Scientist: The target is an unannotated protein from a freshwater metagenome, and the chain shown may be one domain of it. Its sequence: MLRDDADALDQLAETEFAAHEPLSLEIARLEKLPKAIRTRVLRLAIYAAGAPTGSLGADHITPIEAFITDWSGQGPSDLPGGVRVSRISGRLSLSR
The starting design is a 112-residue nanobody, numbered sequentially along the chain: EVQLVESGGGLVQAGGSLRLSCVASGIIISLHFLAWYRQPPGNERDWVATISPESPASADSVKGRFTVSRDNAKNTLYLQMNSLEPEDTATYYCWDITSNIWGQGTLVTVSS

Folding the sequences together gives this model.
């Protein structure tokens, strides 16, 4: 991936994240995003909730993305830094 | 040490305007996600607006009335509040999301 492409994806994700309440993201908006943008928005939200910088791998993000793209009523997901993510009433809720 | 210091709160009549400031030290605000939250008396903190390095956005309840902005030269975040209503009465806090640091808050009281 070219550096200019990665910068553009980062900028789009930052704009999208800023449009949400930082710890309560609207599922309907996230669902419509391209995956490259959605995963970046999820990382931004999880770090904003208090996850240690650099602590997130693909194995942390995949279950969170399933709350959006493969929902079946799953329970909360626990992430580094004591961050907990759940889907409640059409929103992705992050807490510590 | 990161510090955020809010100012500009006070008493204002309904329909009036106020501009809140949040002066940052220990960070470069142009590189950070920053937000305004407010806490009405006896209630939880509510999101007001967020600004990314690229663009601002606001909560639906204040959309069109409040504008978040920043002045990078002064390392200061602003909240311009117009058409104030008594329901906007709250302590307003700035939050550097990137470093997870909150200011101490500034009180806004809107009288009818």
């Amino acid at each position: 991936m070219l550096r200019d492409d990665a910068d553009a994806l980062d900028q789009l994700a930052e704009t999208e994240f800023a449009a949400h309440e930082p710890l309560s993201l609207e599922i309907a908006r996230l669902e419509k995003l391209p995956k490259a943008i959605r995963t970046r928005v999820l990382r931004l939200a999880i770090y904003a909730a208090g996850a240690p910088t650099g602590s997130l791998g693909a194995d942390h993000i995949t279950p969170i993305e399933a709350f959006i793209t493969d929902w079946s009523g799953q329970g909360p997901s626990d992430l580094p830094g004591g961050v907990r993510v759940s889907r409640i009433s059409g929103r992705l809720s992050l807490s510590r | 040490e990161v510090q955020l210091v809010e100012s500009g709160g006070g008493l204002v009549q309904a329909g009036g305007s106020l501009r809140l400031s949040c002066v940052a030290s220990g960070i470069i605000i142009s590189l950070h996600f920053l937000a305004w939250y407010r806490q009405p008396p006896g209630n939880e903190r509510d999101w007001v607006a967020t600004i990314s390095p690229e663009s601002p956005a606001s909560a639906d309840s204040v959309k069109g009335r409040f504008t978040v902005s920043r002045d990078n030269a002064k390392n200061t975040l602003y909240l311009q509040m117009n058409s104030l209503e008594p329901e906007d009465t709250a302590t307003y806090y700035c939050w550097d999301i990137t470093s997870n640091i909150w200011g101490q808050g500034t009180l806004v009281t809107v009288s009818s």

Scientist: Where does the nanobody sit, and how firm is the evidence?

Colleague: Everything here, structures and outcomes alike, is computed; nothing has been measured. The modelled site on the target is mostly helical: Gln11, Glu14, Thr15, Phe17, Ala18, Ala19, Leu44, Tyr47 and Ala48, plus the loop residues His20, Glu21, Pro22, Leu23 and Gly50. It is largely nonpolar, with acidic Glu14 toward one side. On the binder, Phe33 in CDR1 contacts Glu14, Phe17 and Leu44. In CDR2, Thr50 meets Ala18, Ser52 meets Glu14, and Glu54 meets Gln11 while lying near the like-charged Glu14. Framework Trp47 covers His20, Glu21 and Pro22. In CDR3, Trp95 rests against Pro22 and Leu23, and Ile97 against Pro22 and Ala48.

Scientist: The first trial is leucine 31 to asparagine, in the binder's CDR1. How does it fare?

Colleague: It scores above the starting design and becomes the reference. Neither side chain has a steady contact with the target, so the contacts don't explain the gain.

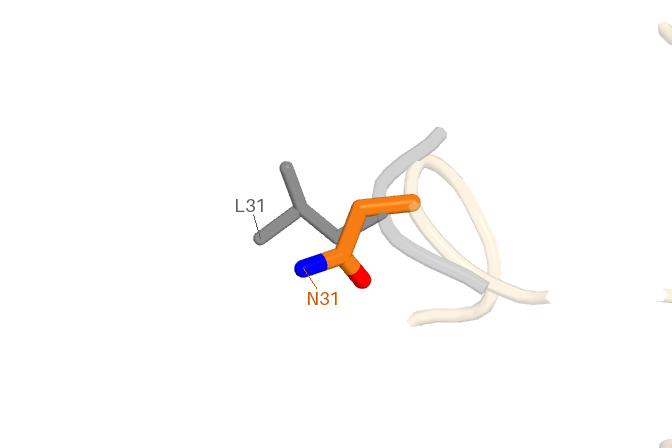
Leucine 31 (gray) to asparagine (orange) on the binder; no target residue, which would be blue, is close enough to be drawn. Throughout, dashed lines are the polar contacts of just the one model drawn; the text counts only contacts that most of the models share.

Scientist: With asparagine 31 in place, trial two is phenylalanine 33 to tyrosine, also in CDR1. What does one added hydroxyl do?

Colleague: This substitution is predicted to weaken binding by a large margin, so the reference stands. Phe33 touches the target's Glu14, Phe17 and Leu44; Tyr33 keeps only Phe17. The likely problem is a polar group brought into a mostly greasy contact.

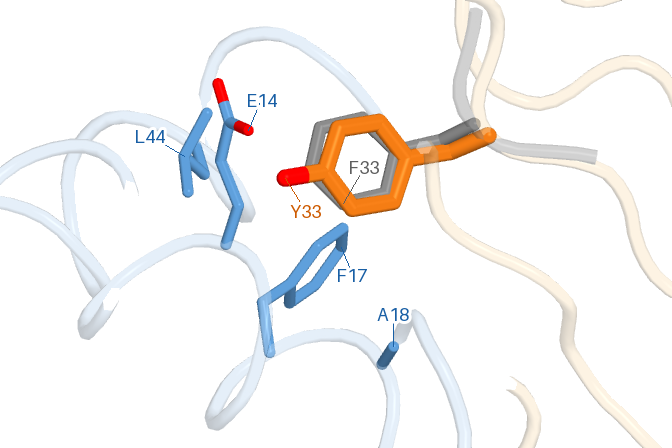
Phenylalanine 33 to tyrosine, with target residues Glu14, Phe17, Ala18 and Leu44.

Scientist: Trial three moves to CDR2: proline 53 to serine. Does the small polar residue help?

Colleague: It scores below the reference and is dropped. Pro53 only grazes the target's Glu14, and Ser53 has no steady contact at all. The binder's Glu54 also loses its contact with Gln11, so a thinner interface at this edge may be the reason.

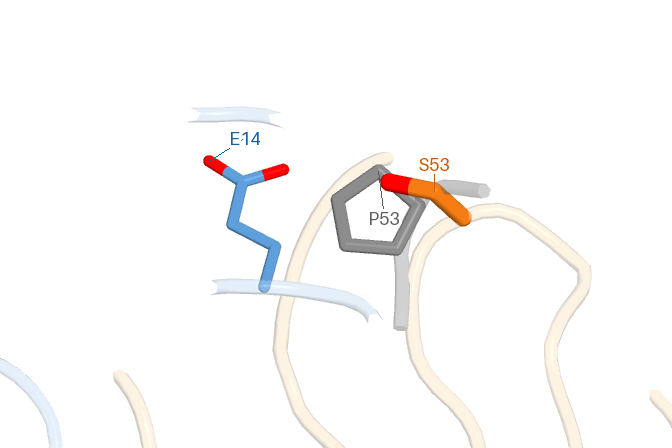
Proline 53 to serine, with target residue Glu14.

Scientist: Trial four combines three substitutions: phenylalanine 33 to alanine, threonine 50 to tyrosine and proline 53 to asparagine. Where does that leave the design?

Colleague: Far below the reference, which is unchanged. The model gives no reliable placement, so the new contacts can't be read. In the reference, Phe33 holds Glu14, Phe17 and Leu44, Thr50 meets Ala18, and Pro53 lightly touches Glu14. Shrinking residue 33 plausibly costs nonpolar contact, but the trial can't divide the blame among the three.

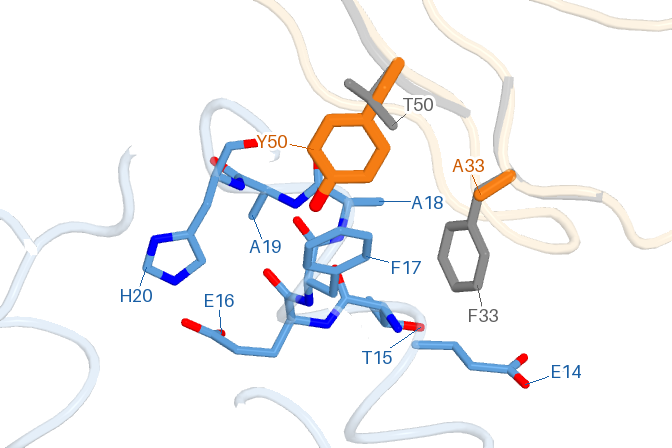
Phenylalanine 33 to alanine and threonine 50 to tyrosine, laid onto the earlier pose, with target residues including Glu14, Phe17, Ala18 and His20.

Scientist: Trial five returns to position 53 alone, with proline to glutamine. Does a longer polar side chain do better there?

Colleague: No, it is expected to reduce affinity, and the reference stays. Gln53 grazes Glu14 just as Pro53 does, so the contacts leave the drop unexplained.

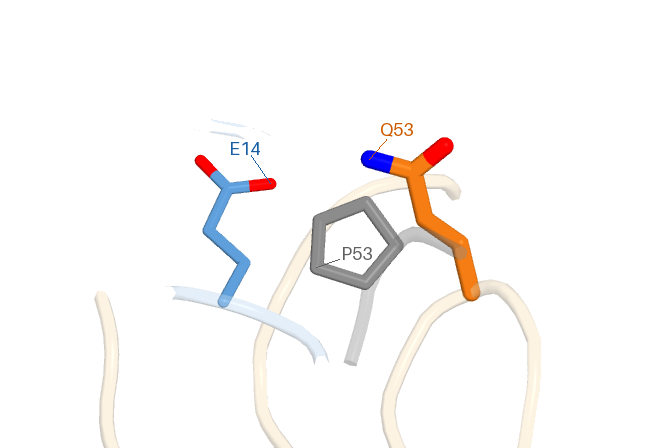
Proline 53 to glutamine, with target residue Glu14.

Scientist: Trial six is another triple: phenylalanine 33 to threonine, serine 55 to proline in CDR2, and isoleucine 97 to threonine in CDR3. What is the result?

Colleague: The combination is predicted to weaken binding greatly, and none of it is kept. The reference has Phe33 on Glu14, Phe17 and Leu44, a hydrogen bond from Ser55 to Thr15, and Ile97 on Pro22 and Ala48. No trustworthy pose shows what replaces them. Two nonpolar side chains become smaller and more polar, which probably suits this surface poorly, though the three effects can't be separated.

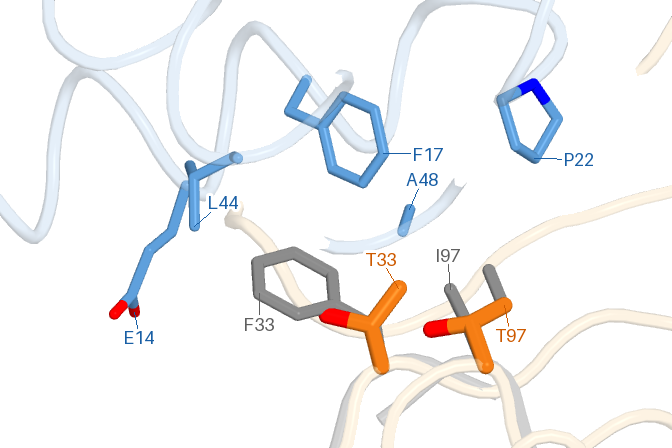
Phenylalanine 33 and isoleucine 97, both to threonine, laid onto the earlier pose, with target residues Glu14, Phe17, Pro22, Leu44 and Ala48.

Scientist: Trial seven is serine 52 to alanine in CDR2, beside the target's Glu14. What does removing the hydroxyl do?

Colleague: It is predicted to strengthen binding, and alanine 52 joins asparagine 31 in the new reference. Ala52 still rests on Glu14, which suggests that the hydroxyl isn't needed there. Nearby, Trp47 gains a contact with Ala19 while Ala57 loses one.

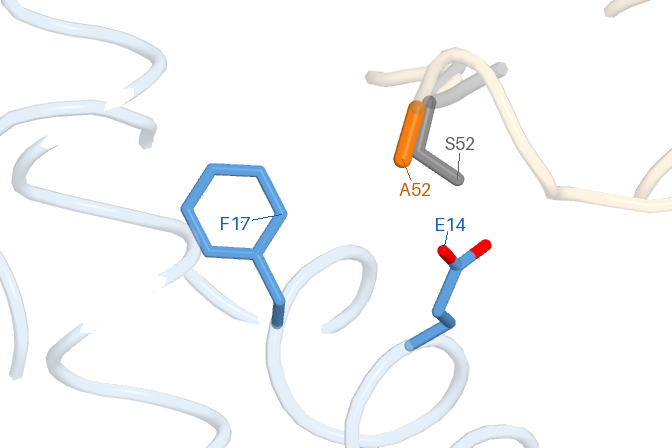
Serine 52 to alanine, with the old binder laid onto the new pose and target residues Glu14 and Phe17.

Scientist: Trial eight is alanine 35 to tyrosine, in CDR1. Ala35 has no steady target contact, so does a large side chain find one?

Colleague: It finds two, yet the design scores far below the reference. Tyr35 reaches the target's Phe17 and Pro22, but the whole pose is different. The added bulk probably can't be housed in the original arrangement.

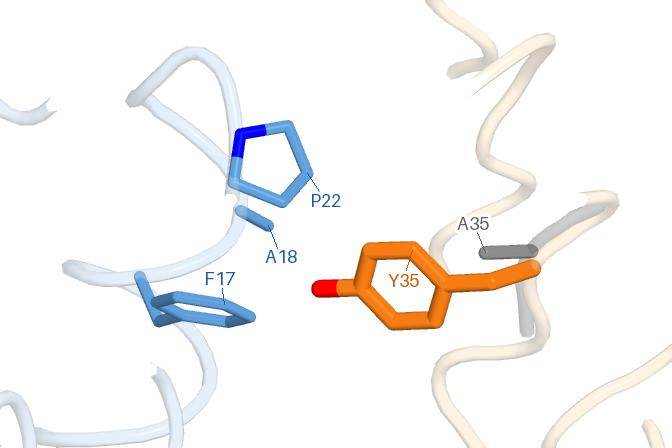
Alanine 35 to tyrosine, with the old binder laid onto the new pose and target residues Phe17, Ala18 and Pro22.

Scientist: Trial nine is isoleucine 97 to tryptophan, in CDR3. Is a larger nonpolar group an advantage?

Colleague: Affinity is expected to be sharply reduced, so isoleucine stays. Ile97 fits against Pro22 and Ala48, whereas the tryptophan version has no dependable pose. Size is the likely obstacle, as the replacement is much bulkier.

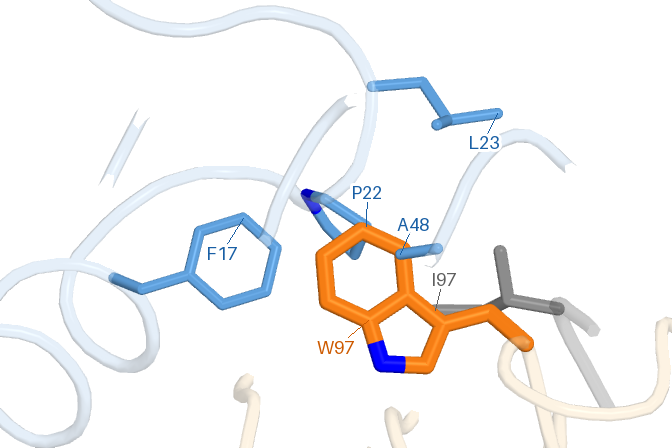
Isoleucine 97 to tryptophan, with target residues Phe17, Pro22, Leu23 and Ala48.

Scientist: Trial ten is phenylalanine 33 to asparagine. How does a polar amide manage in CDR1?

Colleague: It scores far below the reference and goes no further. Since alanine 52 came in, Phe33 contacts Phe17 and Leu44; Asn33 only skims Glu14 and Phe17. Trp47 also loses Ala19. A smaller, polar side chain is probably a poor partner for these nonpolar residues.

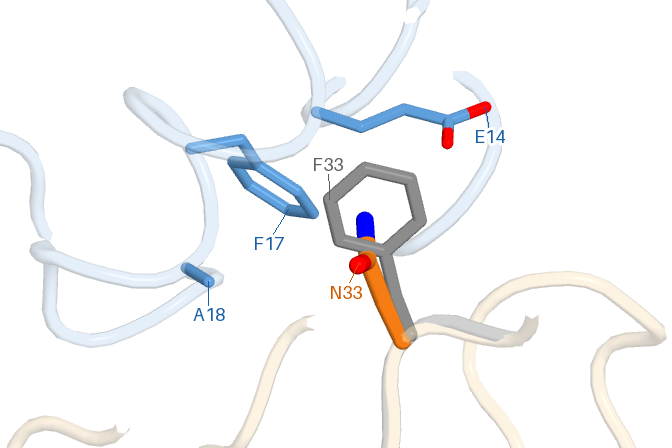
Phenylalanine 33 to asparagine, with the old binder laid onto the new pose and target residues Glu14, Phe17 and Ala18.

Scientist: Trial eleven keeps position 33 nonpolar, with phenylalanine to proline. Is that enough?

Colleague: Not by these predictions: binding is weakened by a wide margin, and phenylalanine remains. Pro33 still meets Phe17 but gives up Leu44. Being nonpolar seems insufficient if the side chain is too small to cover both.

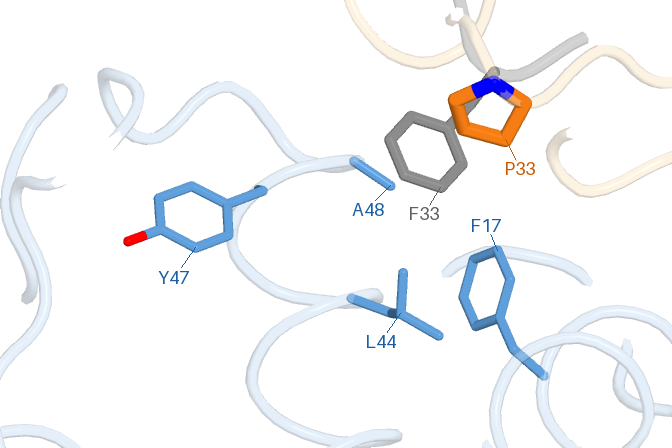
Phenylalanine 33 to proline, with target residues Phe17, Leu44, Tyr47 and Ala48.

Scientist: Trial twelve joins threonine 50 to glycine, glutamate 54 to tyrosine and isoleucine 97 to leucine. What comes of those three?

Colleague: Together they land far below the reference, and all are discarded. Thr50 contacts Ala18, Glu54 just brushes Glu14, and Ile97 covers Pro22 and Ala48; the variant's own contacts are too uncertain to read. Glycine removes the side chain that meets Ala18, a plausible cost, but no single change can be blamed.

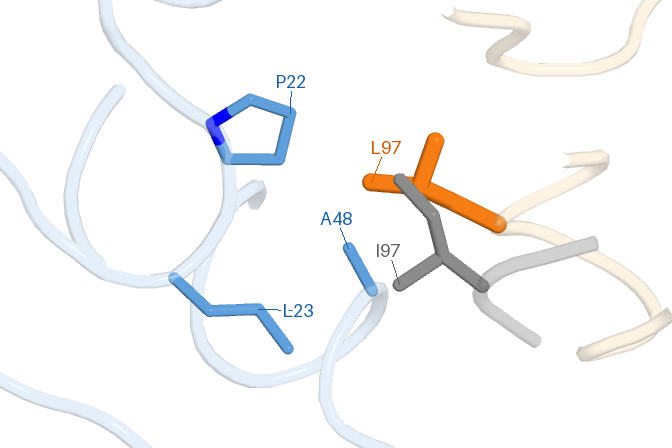
Isoleucine 97 to leucine, with target residues Pro22, Leu23 and Ala48.

Scientist: Trial thirteen is threonine 50 to methionine. Does a longer, greasier side chain gain ground in CDR2?

Colleague: It gains contacts but is expected to reduce affinity greatly, so threonine stays. Met50 touches Phe17 and Pro22 as well as Ala18, while Ile97 loses Ala48. The extra length may crowd the site and disturb its neighbor.

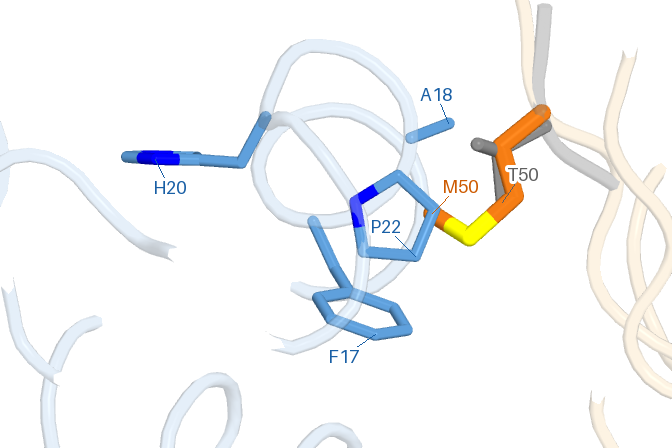
Threonine 50 to methionine, with target residues Phe17, Ala18, His20 and Pro22.

Scientist: Trial fourteen is isoleucine 97 to aspartate. Can CDR3 carry a negative charge here?

Colleague: The prediction is much weaker binding, and the reference doesn't change. Ile97 lies on Pro22 and Ala48, both nonpolar, and a charged group is likely to be unwelcome there. The aspartate version has no pose clear enough to confirm it.

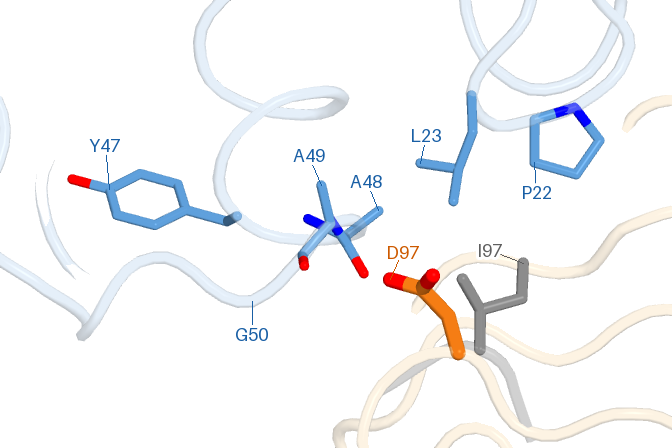
Isoleucine 97 to aspartate, laid onto the earlier pose, with target residues including Pro22, Leu23, Tyr47 and Ala48.

Scientist: Trial fifteen repeats phenylalanine 33 to tyrosine, now with alanine 52 present. Does the new background change the answer?

Colleague: The design again scores far below the reference. This time Tyr33 keeps both Phe17 and Leu44, so lost contacts can't be the explanation. The hydroxyl's polarity in nonpolar surroundings remains a reasonable inference.

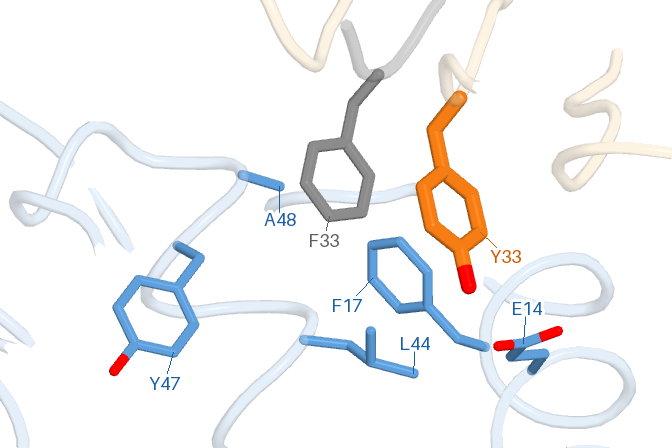
Phenylalanine 33 to tyrosine, with target residues Glu14, Phe17, Leu44, Tyr47 and Ala48.

Scientist: Trial sixteen takes threonine 50 to tyrosine by itself. How does it do without the other changes of trial four?

Colleague: Even alone, it is predicted to weaken binding severely, and it is not adopted. Thr50 sits against the small Ala18, and no confident placement emerges for Tyr50. Bulk is the probable difficulty, as with methionine.

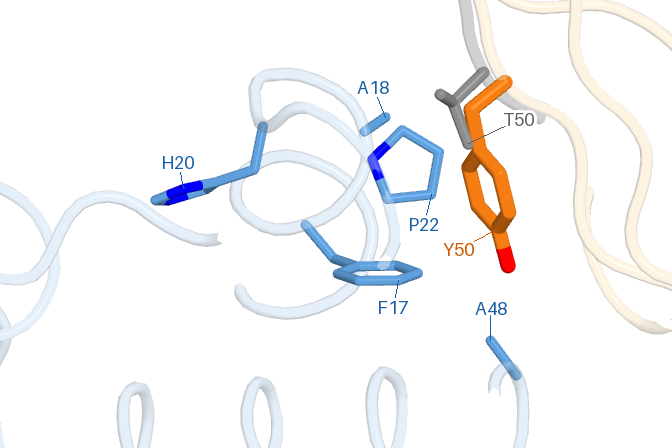
Threonine 50 to tyrosine, with target residues Phe17, Ala18, His20, Pro22 and Ala48.

Scientist: Trial seventeen brings phenylalanine 33 to isoleucine, proline 53 to arginine and proline 56 to threonine, the last two in CDR2. What does this set do?

Colleague: It is expected to enhance affinity, and all three enter the reference. Ile33 contacts Glu14 as well as Phe17 and Leu44. Arg53 meets Gln11 and forms a salt bridge with Glu14, where Pro53 had no steady contact; opposite charges plausibly help. Residue 56 touches nothing steadily before or after. The pose also shifts: Tyr37 gains Pro22, Ala57 gains Ala19 and Trp95 gains Ala48, while Trp47 loses Ala19. The gain belongs to the set, not to any one member.

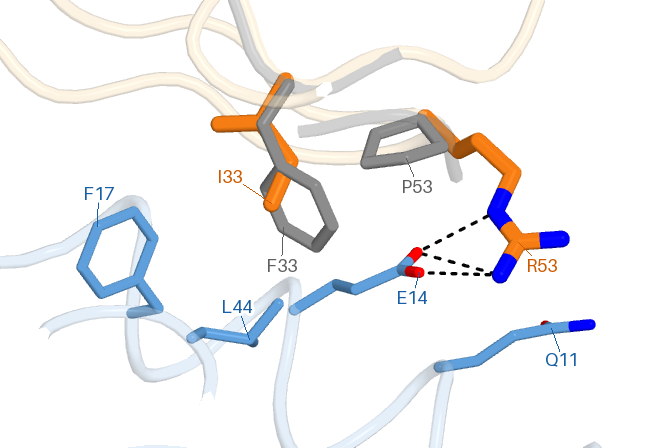
Phenylalanine 33 to isoleucine and proline 53 to arginine, with the old binder laid onto the new pose and target residues Gln11, Glu14, Phe17 and Leu44.

Scientist: Trial eighteen is serine 55 to tryptophan, in CDR2. Does the large aromatic ring add anything?

Colleague: It scores below the reference, so serine is retained. Ser55 lightly touches Thr15 and Ala18; Trp55 sits more fully on Thr15 but leaves Ala18. In CDR3, Asn100 loses its hydrogen bond to the backbone of Ala48. The ring's bulk may disturb more than it adds.

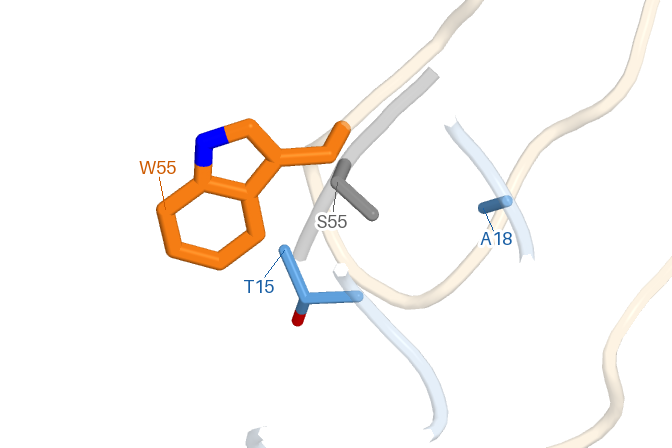
Serine 55 to tryptophan, with target residues Thr15 and Ala18.

Scientist: Trial nineteen is isoleucine 28 to alanine, in CDR1. Does trimming it matter?

Colleague: Hardly: it scores level with the reference and is not carried forward. Neither side chain has a steady target contact, which fits a neutral result. Asn100 loses its hydrogen bond here too, so that loss alone doesn't account for the previous trial's drop.

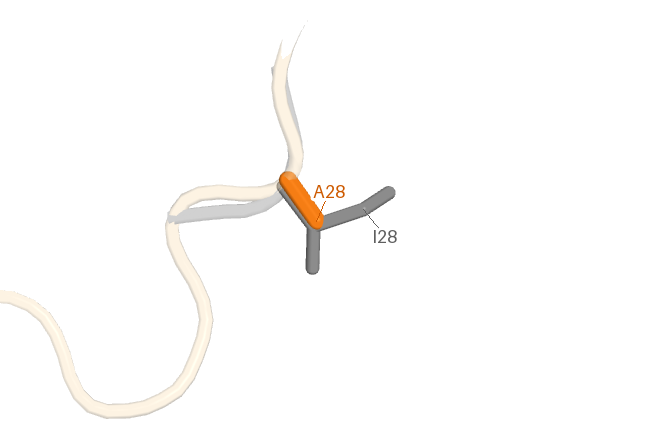
Isoleucine 28 to alanine; no target residue is close enough to be drawn.

Scientist: Which design finishes best?

Colleague: The one from trial seventeen, carrying asparagine 31, isoleucine 33, alanine 52, arginine 53 and threonine 56. It scores far above the starting design, with a confidently modelled interface. Its sequence: EVQLVESGGGLVQAGGSLRLSCVASGIIISNHILAWYRQPPGNERDWVATIARESTASADSVKGRFTVSRDNAKNTLYLQMNSLEPEDTATYYCWDITSNIWGQGTLVTVSS

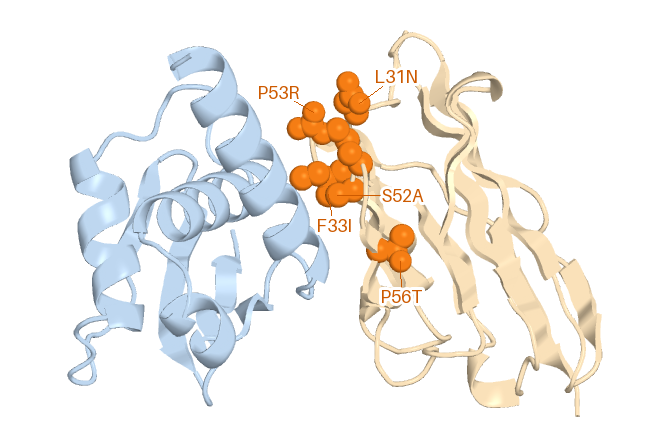
The whole final complex, with the target pale blue, the binder pale orange, and side chains that differ from the start shown as orange spheres.

Scientist: So what does this target want from a binder?

Colleague: The predictions favor a nonpolar core with a positive charge at its edge. Position 33 faces Phe17 and Leu44 and wants a nonpolar side chain with some bulk. Phenylalanine serves, and isoleucine appears in the best design, though only alongside other changes. Tyrosine, asparagine and proline each fail there alone; alanine and threonine fail in combinations.

Position 97, against Pro22 and Ala48, favors isoleucine. Tryptophan and aspartate lose heavily alone, while threonine and leucine were tried only within losing sets. Position 50, facing Ala18, favors threonine: methionine and tyrosine are too costly, and glycine fares badly in company.

Near Glu14, alanine suits position 52. At 53, serine and glutamine each lose, while arginine offers a matching charge, its own share of the gain unproven. Large side chains are best avoided at 35 and 55. Trp47, Trp95 and Asn100 also contact the target in the final model, but no trial changes them, so their importance is inferred from contacts alone.